Designing an antibody Fv against an acylphosphatase

The target is acylphosphatase from Chloroflexota: MTKSQLEKRLHATVEGQVQGVGFRYFVLEAAQALNLVGWVRNTYRGEVELVAEGAQEQLDRLLRLVQRGPSMSYVANVRVSWEEPTGDYDRFQVVASL

The starting Fv, numbered sequentially along its heavy (H:) and light (L:) chains, is: VH: QVQLQESGPGLVKPSETLSLTCTVSGGSISSSAYNYGWIRQPPGKGLEWIGSIEDDESTNYNPSLKSRVTISVDTSKNQFSLKMNSMTAADTAVYYCARTDFVVRLDGDILDYKPRAYWGQGTLVTVSS VL: QSALTQPPSVSGAPGQRVAISCTGSSANIGGGPNVHWYQQLPRTAPKLLIYGNSNRPSGVPDRFSGSQSGTSASLVITGLQPEDEADYFCQSYDLSLKDKVFGTGTKVTVL

Predicted starting complex, target first:
Amino acid sequence: MTKSQLEKRLHATVEGQVQGVGFRYFVLEAAQALNLVGWVRNTYRGEVELVAEGAQEQLDRLLRLVQRGPSMSYVANVRVSWEEPTGDYDRFQVVASL
Amino acid sequence: QVQLQESGPGLVKPSETLSLTCTVSGGSISSSAYNYGWIRQPPGKGLEWIGSIEDDESTNYNPSLKSRVTISVDTSKNQFSLKMNSMTAADTAVYYCARTDFVVRLDGDILDYKPRAYWGQGTLVTVSS
Amino acid sequence: QSALTQPPSVSGAPGQRVAISCTGSSANIGGGPNVHWYQQLPRTAPKLLIYGNSNRPSGVPDRFSGSQSGTSASLVITGLQPEDEADYFCQSYDLSLKDKVFGTGTKVTVL
Repeated sequence: MTKSQLEKRLHATVEGQVQGVGFRYFVLEAAQALNLVGWVRNTYRGEVELVAEGAQEQLDRLLRLVQRGPSMSYVANVRVSWEEPTGDYDRFQVVASL
Repeated sequence: QVQLQESGPGLVKPSETLSLTCTVSGGSISSSAYNYGWIRQPPGKGLEWIGSIEDDESTNYNPSLKSRVTISVDTSKNQFSLKMNSMTAADTAVYYCARTDFVVRLDGDILDYKPRAYWGQGTLVTVSS
Repeated sequence: QSALTQPPSVSGAPGQRVAISCTGSSANIGGGPNVHWYQQLPRTAPKLLIYGNSNRPSGVPDRFSGSQSGTSASLVITGLQPEDEADYFCQSYDLSLKDKVFGTGTKVTVL
């Protein structure tokens, strides 16, 4: 599964009660199970930000999971941008906060 | 088995700073997927969330307390700490530290999310006027 | 400041069913945020009993159940046992305060 015409890049920023509820690890587990690559992090604004690259169908599934979030979270809003994949990632990681 | 123990002074003078430490045993605090927090309970009253710190050192504080609260972690000592400035009699409470583990597994389109919480025994802090 | 409202106490005999209400508003329970429940046994720390309206953590018996409807939530204990005598607190998120909000607490007495 290399860069195909079906691969896309999802850039999402999640607002609400989303830090301190296991959200980054919820995203990590979902992305890994969906064979997506990229990263997730907390932001200093209290958000969770993620980038995921892979098949459009799997990115749509990830987005649905993110819009719901883990049960102790509350997702008030998800800002989404669909972008051209960079090919820069070989795995999905939790990365340092910004 | 993960265990948490609060330590610090039981008595604080008004206007001074409270410093509490929570020591984690039976597991490392540098493990990912964990959230460490402080909760308090005034005598005969309900619970009040103070704040938390995650493995990436992101902090989340109760907005009503945020201006006087700092939570920090010392991974080399397996400890996390609470500092609360400008203590008053209204801050008299039992203070608990806590850790929440998150177990996450995908099952079809549903993520199975299982929080597991560990609490210290609590320490009474009295603010003597 | 604004708290979720719970009855101060409820009681029941062993084996009976008790229900604890948690009443909020459109700014919290009614606005989408989930409800969580904590049990605090006498002289102990609280523990998470129910999360995400109706989910039980590992080790919580199935006689504890939660539900949410409108601006309210309910914790139900069936087959009441002496060890269930405790304080019970609900918790949600308030959209206006952008913070956690706790219930006033309910003492359950087993007769």

Every structure and outcome here is a computed prediction, untested by experiment.

What is the expected affinity change for H:Asn35→Thr + H:Pro115→Phe?

Result: A large decrease, so the starting design remains the parent. H:Thr35 adds backbone hydrogen bonds to the target's Gly20 and Gly22 (target residues carry no prefix), and H:Phe115 touches Met72 as proline did. But the pose shifts and H:Asp55 loses Tyr25, which may outweigh the new bonds.

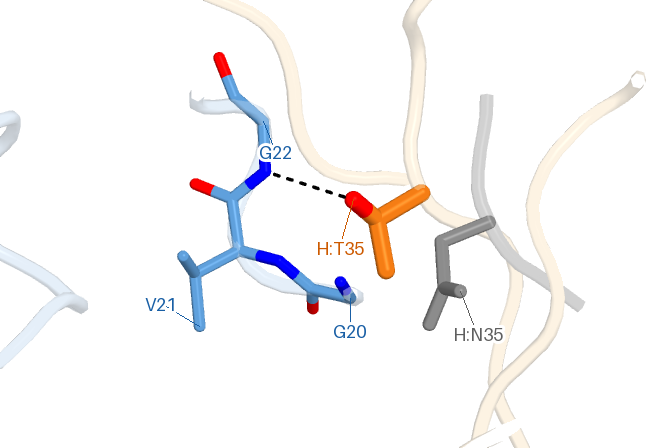
H:Asn35→Thr beside Gly20, Val21 and Gly22, with the old side chain gray, the new one orange and the target blue. Each close-up shows one of several predicted models, with close polar atoms joined by dashes; the text goes by what most predictions agree on, which may be fewer bonds.

Does H:Ser58→Ala + L:Asn34→Arg + L:Lys100→Glu strengthen binding?

Result: No, predicted binding gets much weaker. Alanine lacks the hydroxyl that bonded H:Ser58 to Asn42. L:Arg34 trades a backbone bond with Ser71 for bonds with Pro70 and Ser73, and L:Glu100 bonds to Gln17, apparently without compensating.

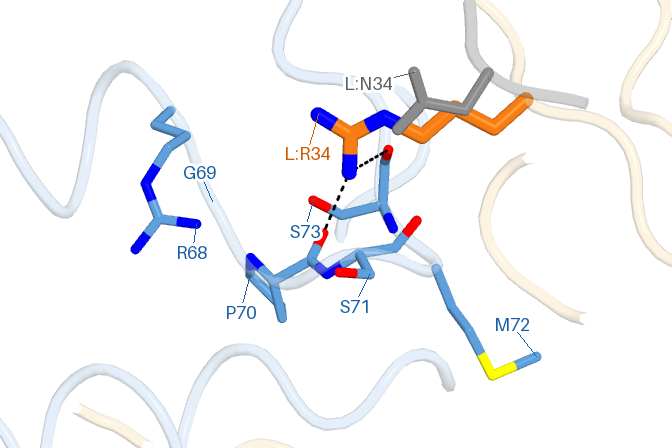
L:Asn34→Arg beside the target's Arg68 to Ser73.

Suppose H:Leu106→Phe + L:Gly31→Ser were introduced. What would happen to binding?

Result: It would likely improve, and this becomes the parent. H:Leu106 touched only Ala33, while the broader ring also covers Glu29, Ala30 and Leu34 on the same helix. L:Ser31 turns a glancing contact with Tyr74 into a backbone hydrogen bond. Either could explain the gain.

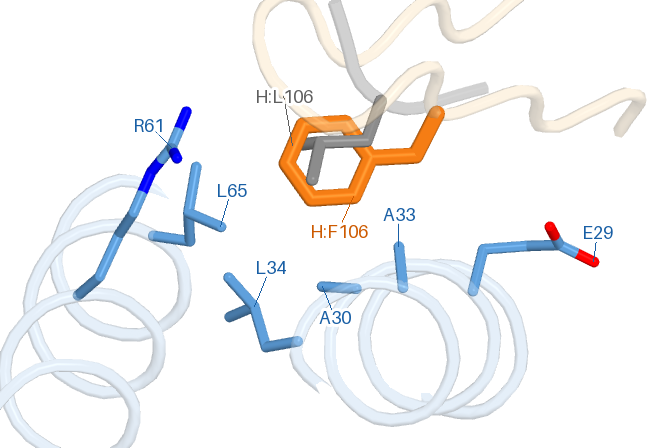
H:Leu106→Phe near Glu29, Ala30, Ala33 and Leu34.

How is affinity expected to change with H:Asn60→Asp + H:Phe102→Pro + L:Leu95→Trp?

Result: It falls. H:Asp60 loses asparagine's bond to Gln19, and H:Pro102 leaves Gly20 and Val21 for Tyr25 and Phe26. L:Trp95 adds contact with Ser73, but the pose moves and H:Glu54 loses its bonds to Gly20 and Asn42, suggesting a poorer grip on the target's loop.

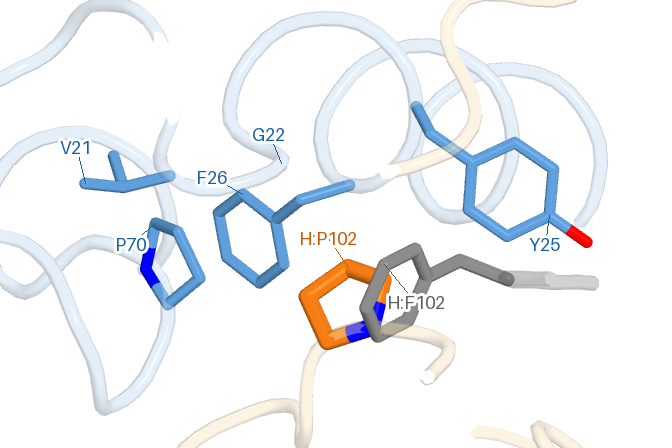
H:Phe102→Pro near Val21, Gly22, Tyr25 and Phe26, with the old binder laid onto the new pose.

Does L:Gly32→Trp + L:Pro33→Gly make binding stronger?

Result: No, modelled binding weakens. Tryptophan rests on Tyr74, which glycine only brushed, but L:Pro33's contact with that ring disappears, as does L:Leu95's. One bulky group may be a poor replacement for two smaller ones.

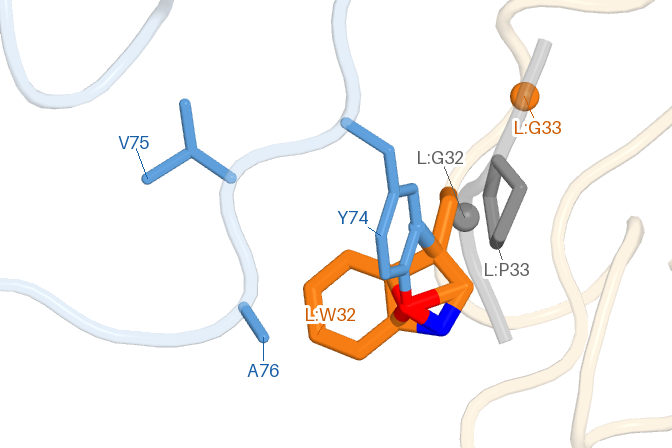
L:Gly32→Trp + L:Pro33→Gly beside Tyr74, Val75 and Ala76.

What would H:Glu54→Asp + H:Asp107→Arg + H:Ile110→Gly do to binding?

Result: It would likely improve, and these changes are carried forward. The shorter H:Asp54 no longer presses against Gly20 but keeps its backbone bond there, the salt bridge to Arg24 and the bond to Asn42. It may do the same job with less flexibility to lose. The other two positions make no lasting target contact, so their share is unclear.

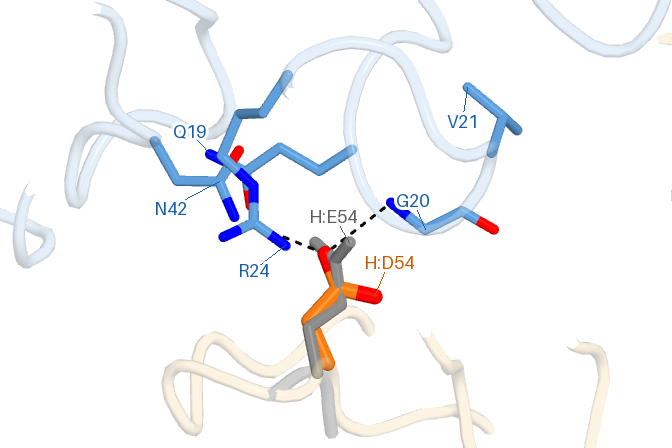
H:Glu54→Asp among Gly20, Arg24 and Asn42.

What affinity change is expected from H:Ala33→Leu + H:Val104→Tyr + L:Asn34→Leu?

Result: A large decrease. The bigger heavy-chain residues reach nothing new around Tyr25, while H:Asp55 stops packing there, perhaps from crowding. L:Leu34 has no amide to maintain the bond to Ser71's backbone.

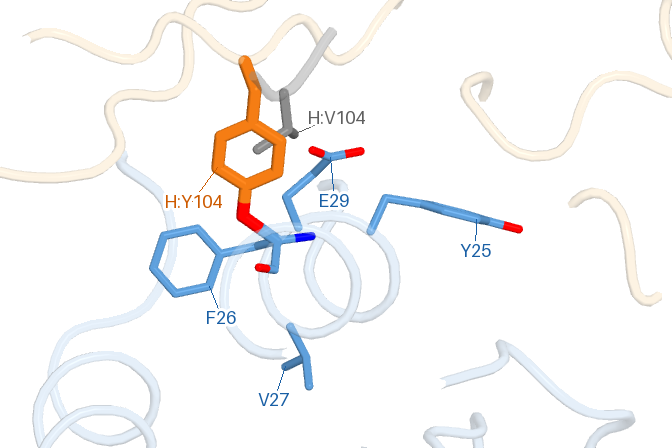
H:Val104→Tyr against Tyr25, Phe26 and Glu29.

Does H:Asp55→Arg + L:Tyr51→Arg + L:Tyr93→Asn strengthen binding?

Result: No, predicted binding is far weaker, and no reliable pose emerges. In the parent, H:Asp55 pairs with Arg24, so reversing its charge plausibly creates repulsion. The step also removes the rings that cover Met72 (L:Tyr51) and Gln17 and Tyr74 (L:Tyr93).

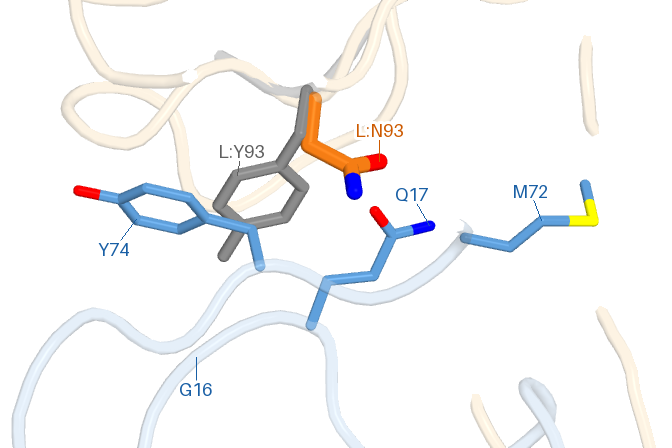
L:Tyr93→Asn near Gln17 and Tyr74, with the variant laid onto the parent's pose.

Suppose the binder carried H:Ser58→Ala + H:Asn60→Asp + L:Leu95→Tyr. How would it fare?

Result: Binding would probably weaken sharply. The heavy-chain changes give up hydrogen bonds to Asn42 and Gln19, while L:Tyr95 simply inherits leucine's contact with Tyr74. As in the earlier H:Asp60 variant, the pose shifts and the new charge lies against nonpolar Val21, probably a poor match.

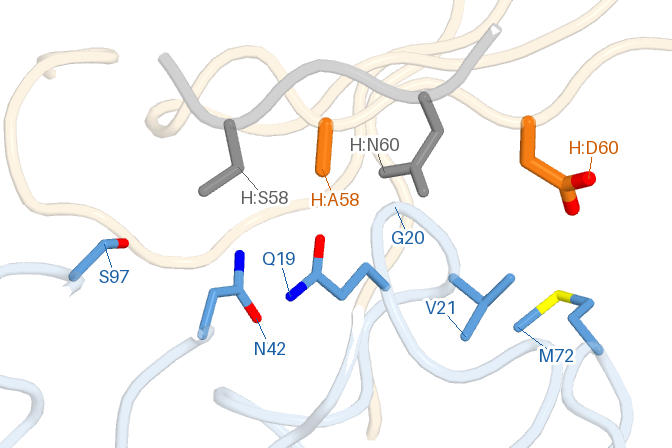
H:Ser58→Ala + H:Asn60→Asp near Gln19, Val21 and Asn42.

What is the expected affinity change for H:Asp55→Ser + L:Gly52→Ile + L:Tyr93→Phe?

Result: A steep drop. Serine cannot form the salt bridge to Arg24 and only grazes Tyr25. The binder moves, and H:Asp54 and H:Asp56 lose their bonds to Asn42. L:Phe93 keeps tyrosine's contacts and L:Ile52 reaches Arg68, so the lost acid is the likeliest cause.

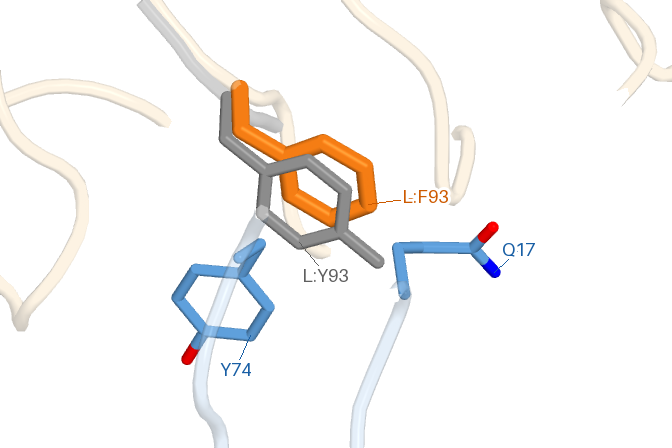
L:Tyr93→Phe beside Gln17 and Tyr74, with the old binder laid onto the new pose.

Does H:Asp56→Trp + H:Val104→Asn + L:Pro33→Phe tighten binding?

Result: No, computed binding is much weaker, with no dependable pose. Tryptophan removes an acid that engaged Arg24 and Asn42, asparagine puts a polar group where valine met Tyr25 and Phe26, and phenylalanine adds bulk near Tyr74. Any of these could be disruptive.

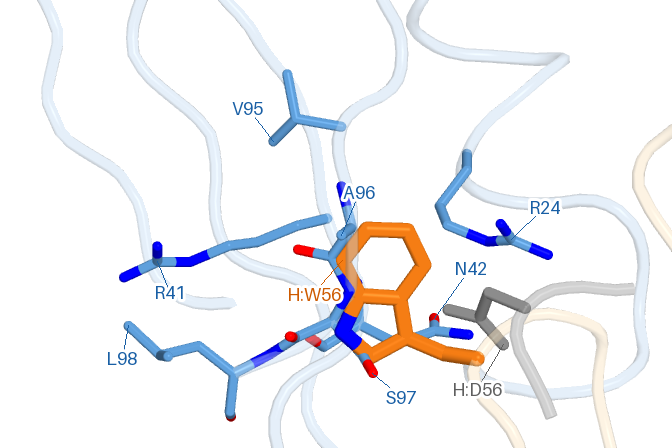
H:Asp56→Trp near Arg24, Asn42 and Ser97, with the variant laid onto the parent's pose.

What would happen to binding with H:Asp112→Leu + L:Gly32→Trp?

Result: It would probably weaken. L:Trp32 spreads over Gly16, Gln17, Tyr74 and Ala76, while H:112 has no stable target contact either way. The contacts do not explain the loss, though both L:Trp32 variants fall behind, hinting that this loop needs glycine's backbone freedom.

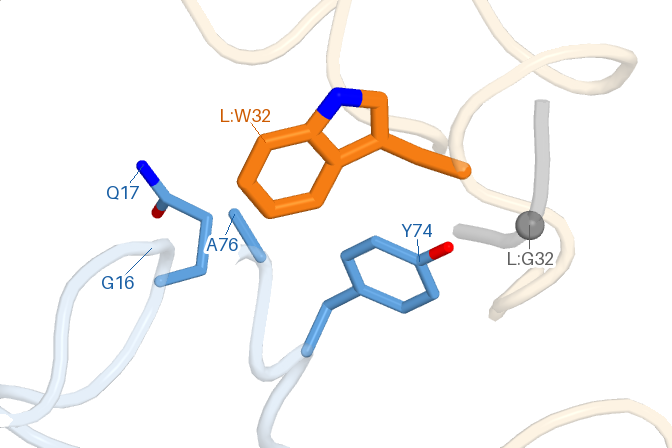
L:Gly32→Trp against Gly16, Gln17, Tyr74 and Ala76, with the old binder laid onto the new pose.

How is affinity expected to respond to H:Ser31→Gly + H:Tyr36→Leu + L:Pro33→Gly?

Result: It increases, giving a new parent. Neither heavy-chain position holds the target directly. L:Gly33 gives up proline's packing on Tyr74, but L:Ser31 gains another bond to that residue and L:Asn34 bonds to Ser73's backbone. A looser loop may help, although L:Gly33 also appeared in a weaker variant alongside L:Trp32, so the credit is uncertain.

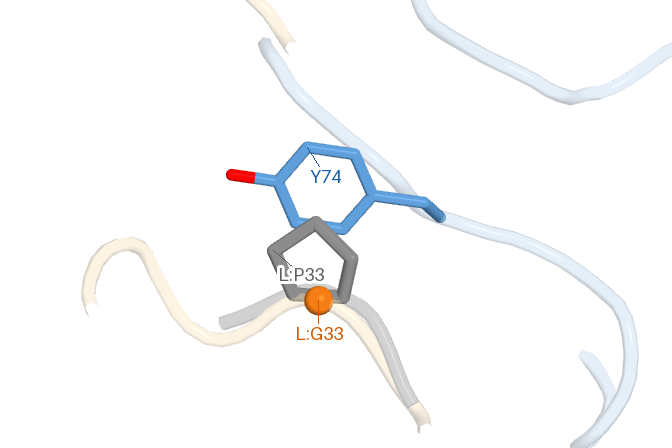
L:Pro33→Gly beside Tyr74.

Does H:Phe102→Leu + H:Leu111→Phe strengthen binding?

Result: No, predicted binding gets far weaker. H:Leu102 keeps Gly22 but loses Gly20 and Val21. H:Leu111 nestled among Phe26, Glu29, Ala30 and Leu65, whereas phenylalanine just skims Glu29. H:Tyr113 also loses its bond to Val21's backbone, suggesting that the whole loop sits less well.

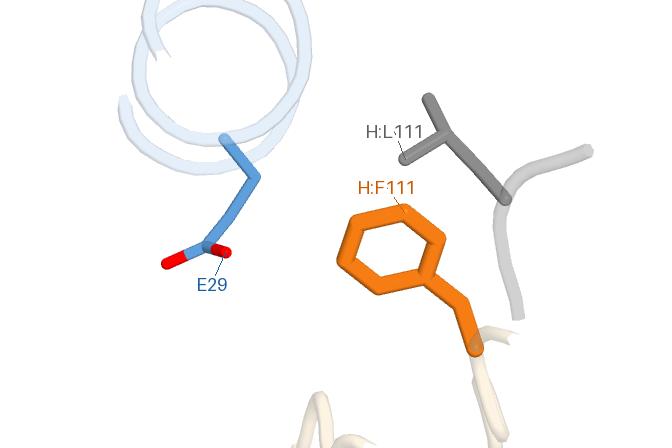
H:Leu111→Phe near Glu29, with the old binder laid onto the new pose.

Suppose H:Asp54→Gln + H:Asp56→Thr + H:Ser58→Thr were introduced. What would binding do?

Result: It would probably weaken greatly. Two salt bridges to Arg24 vanish, along with both aspartates' bonds to Asn42. H:Thr56 bonds to Arg24 and Ser97, and H:Thr58 keeps its bond to Asn42, but neutral groups appear to be poor substitutes for the charges.

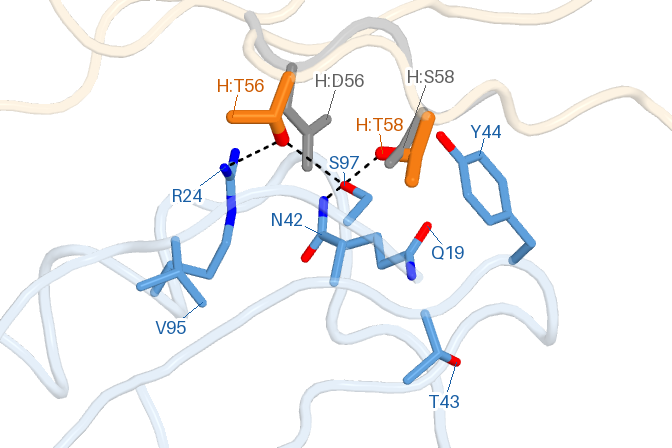
H:Asp56→Thr + H:Ser58→Thr near Arg24, Asn42, Tyr44 and Ser97.

What is the expected affinity change for H:Asp55→Ile + H:Leu111→Phe + H:Tyr113→Phe?

Result: A large decrease. H:Ile55 loses aspartate's hold on Arg24 and Tyr25. H:Phe113, lacking a hydroxyl, loses the bond to Val21 and moves from Ser71 and Met72 toward Tyr25 and Phe26. H:Phe111 does pack on the helices here, but again misses Phe26, suggesting that leucine fits better.

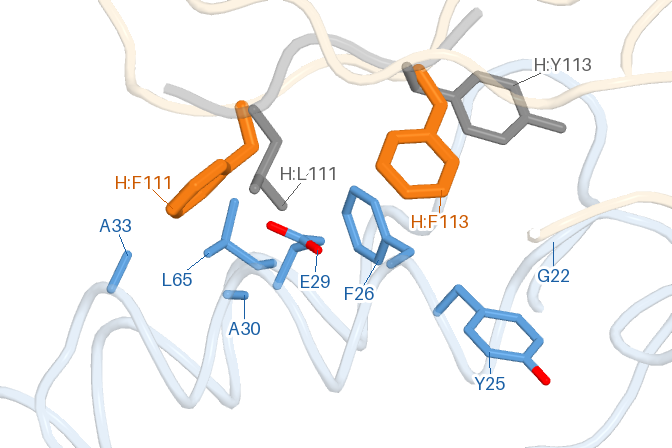
H:Leu111→Phe + H:Tyr113→Phe near Tyr25, Phe26, Glu29 and Leu65.

The best design combines H:Ser31→Gly + H:Tyr36→Leu + H:Glu54→Asp + H:Leu106→Phe + H:Asp107→Arg + H:Ile110→Gly + L:Gly31→Ser + L:Pro33→Gly. It has a confidently modelled interface and is predicted to bind far better than the start.

Its sequence is: VH: QVQLQESGPGLVKPSETLSLTCTVSGGSISGSAYNLGWIRQPPGKGLEWIGSIDDDESTNYNPSLKSRVTISVDTSKNQFSLKMNSMTAADTAVYYCARTDFVVRFRGDGLDYKPRAYWGQGTLVTVSS VL: QSALTQPPSVSGAPGQRVAISCTGSSANIGSGGNVHWYQQLPRTAPKLLIYGNSNRPSGVPDRFSGSQSGTSASLVITGLQPEDEADYFCQSYDLSLKDKVFGTGTKVTVL

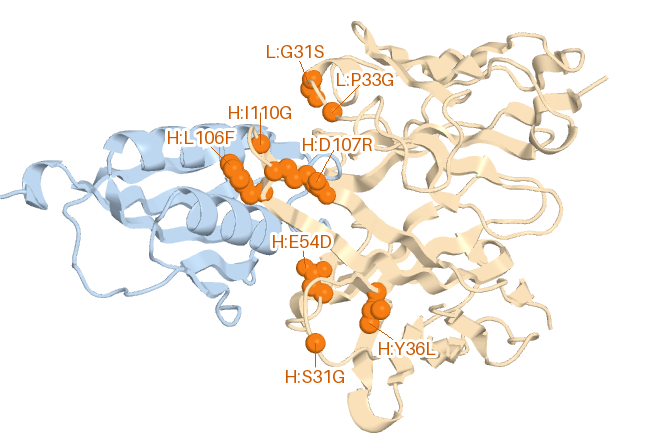
The final complex, with the target pale blue, the binder pale orange and changed side chains as orange spheres.

So what does this target want? Every step mixes changes, so these lessons are inferences. The predictions most clearly favor aspartates at H:54, H:55 and H:56 around the target's Arg24, with H:Ser58 and H:Asn60 bonding to Asn42 and Gln19. They favor shape-matched packing from the long heavy-chain loop: H:Phe102 over Gly20 to Gly22, compact H:Val104 against Tyr25 and Phe26, H:Phe106 on Ala33, H:Leu111 between the helices, and H:Tyr113 bonding to Val21.

On the light chain, they favor small polar L:Ser31 and L:Asn34 along Ser71 to Tyr74, glycines between them, and L:Tyr51, L:Tyr93 and L:Leu95 covering Met72 and Tyr74. They argue against neutralizing or reversing the acidic cluster, putting a charge at H:60, or adding bulk at H:111 or L:32.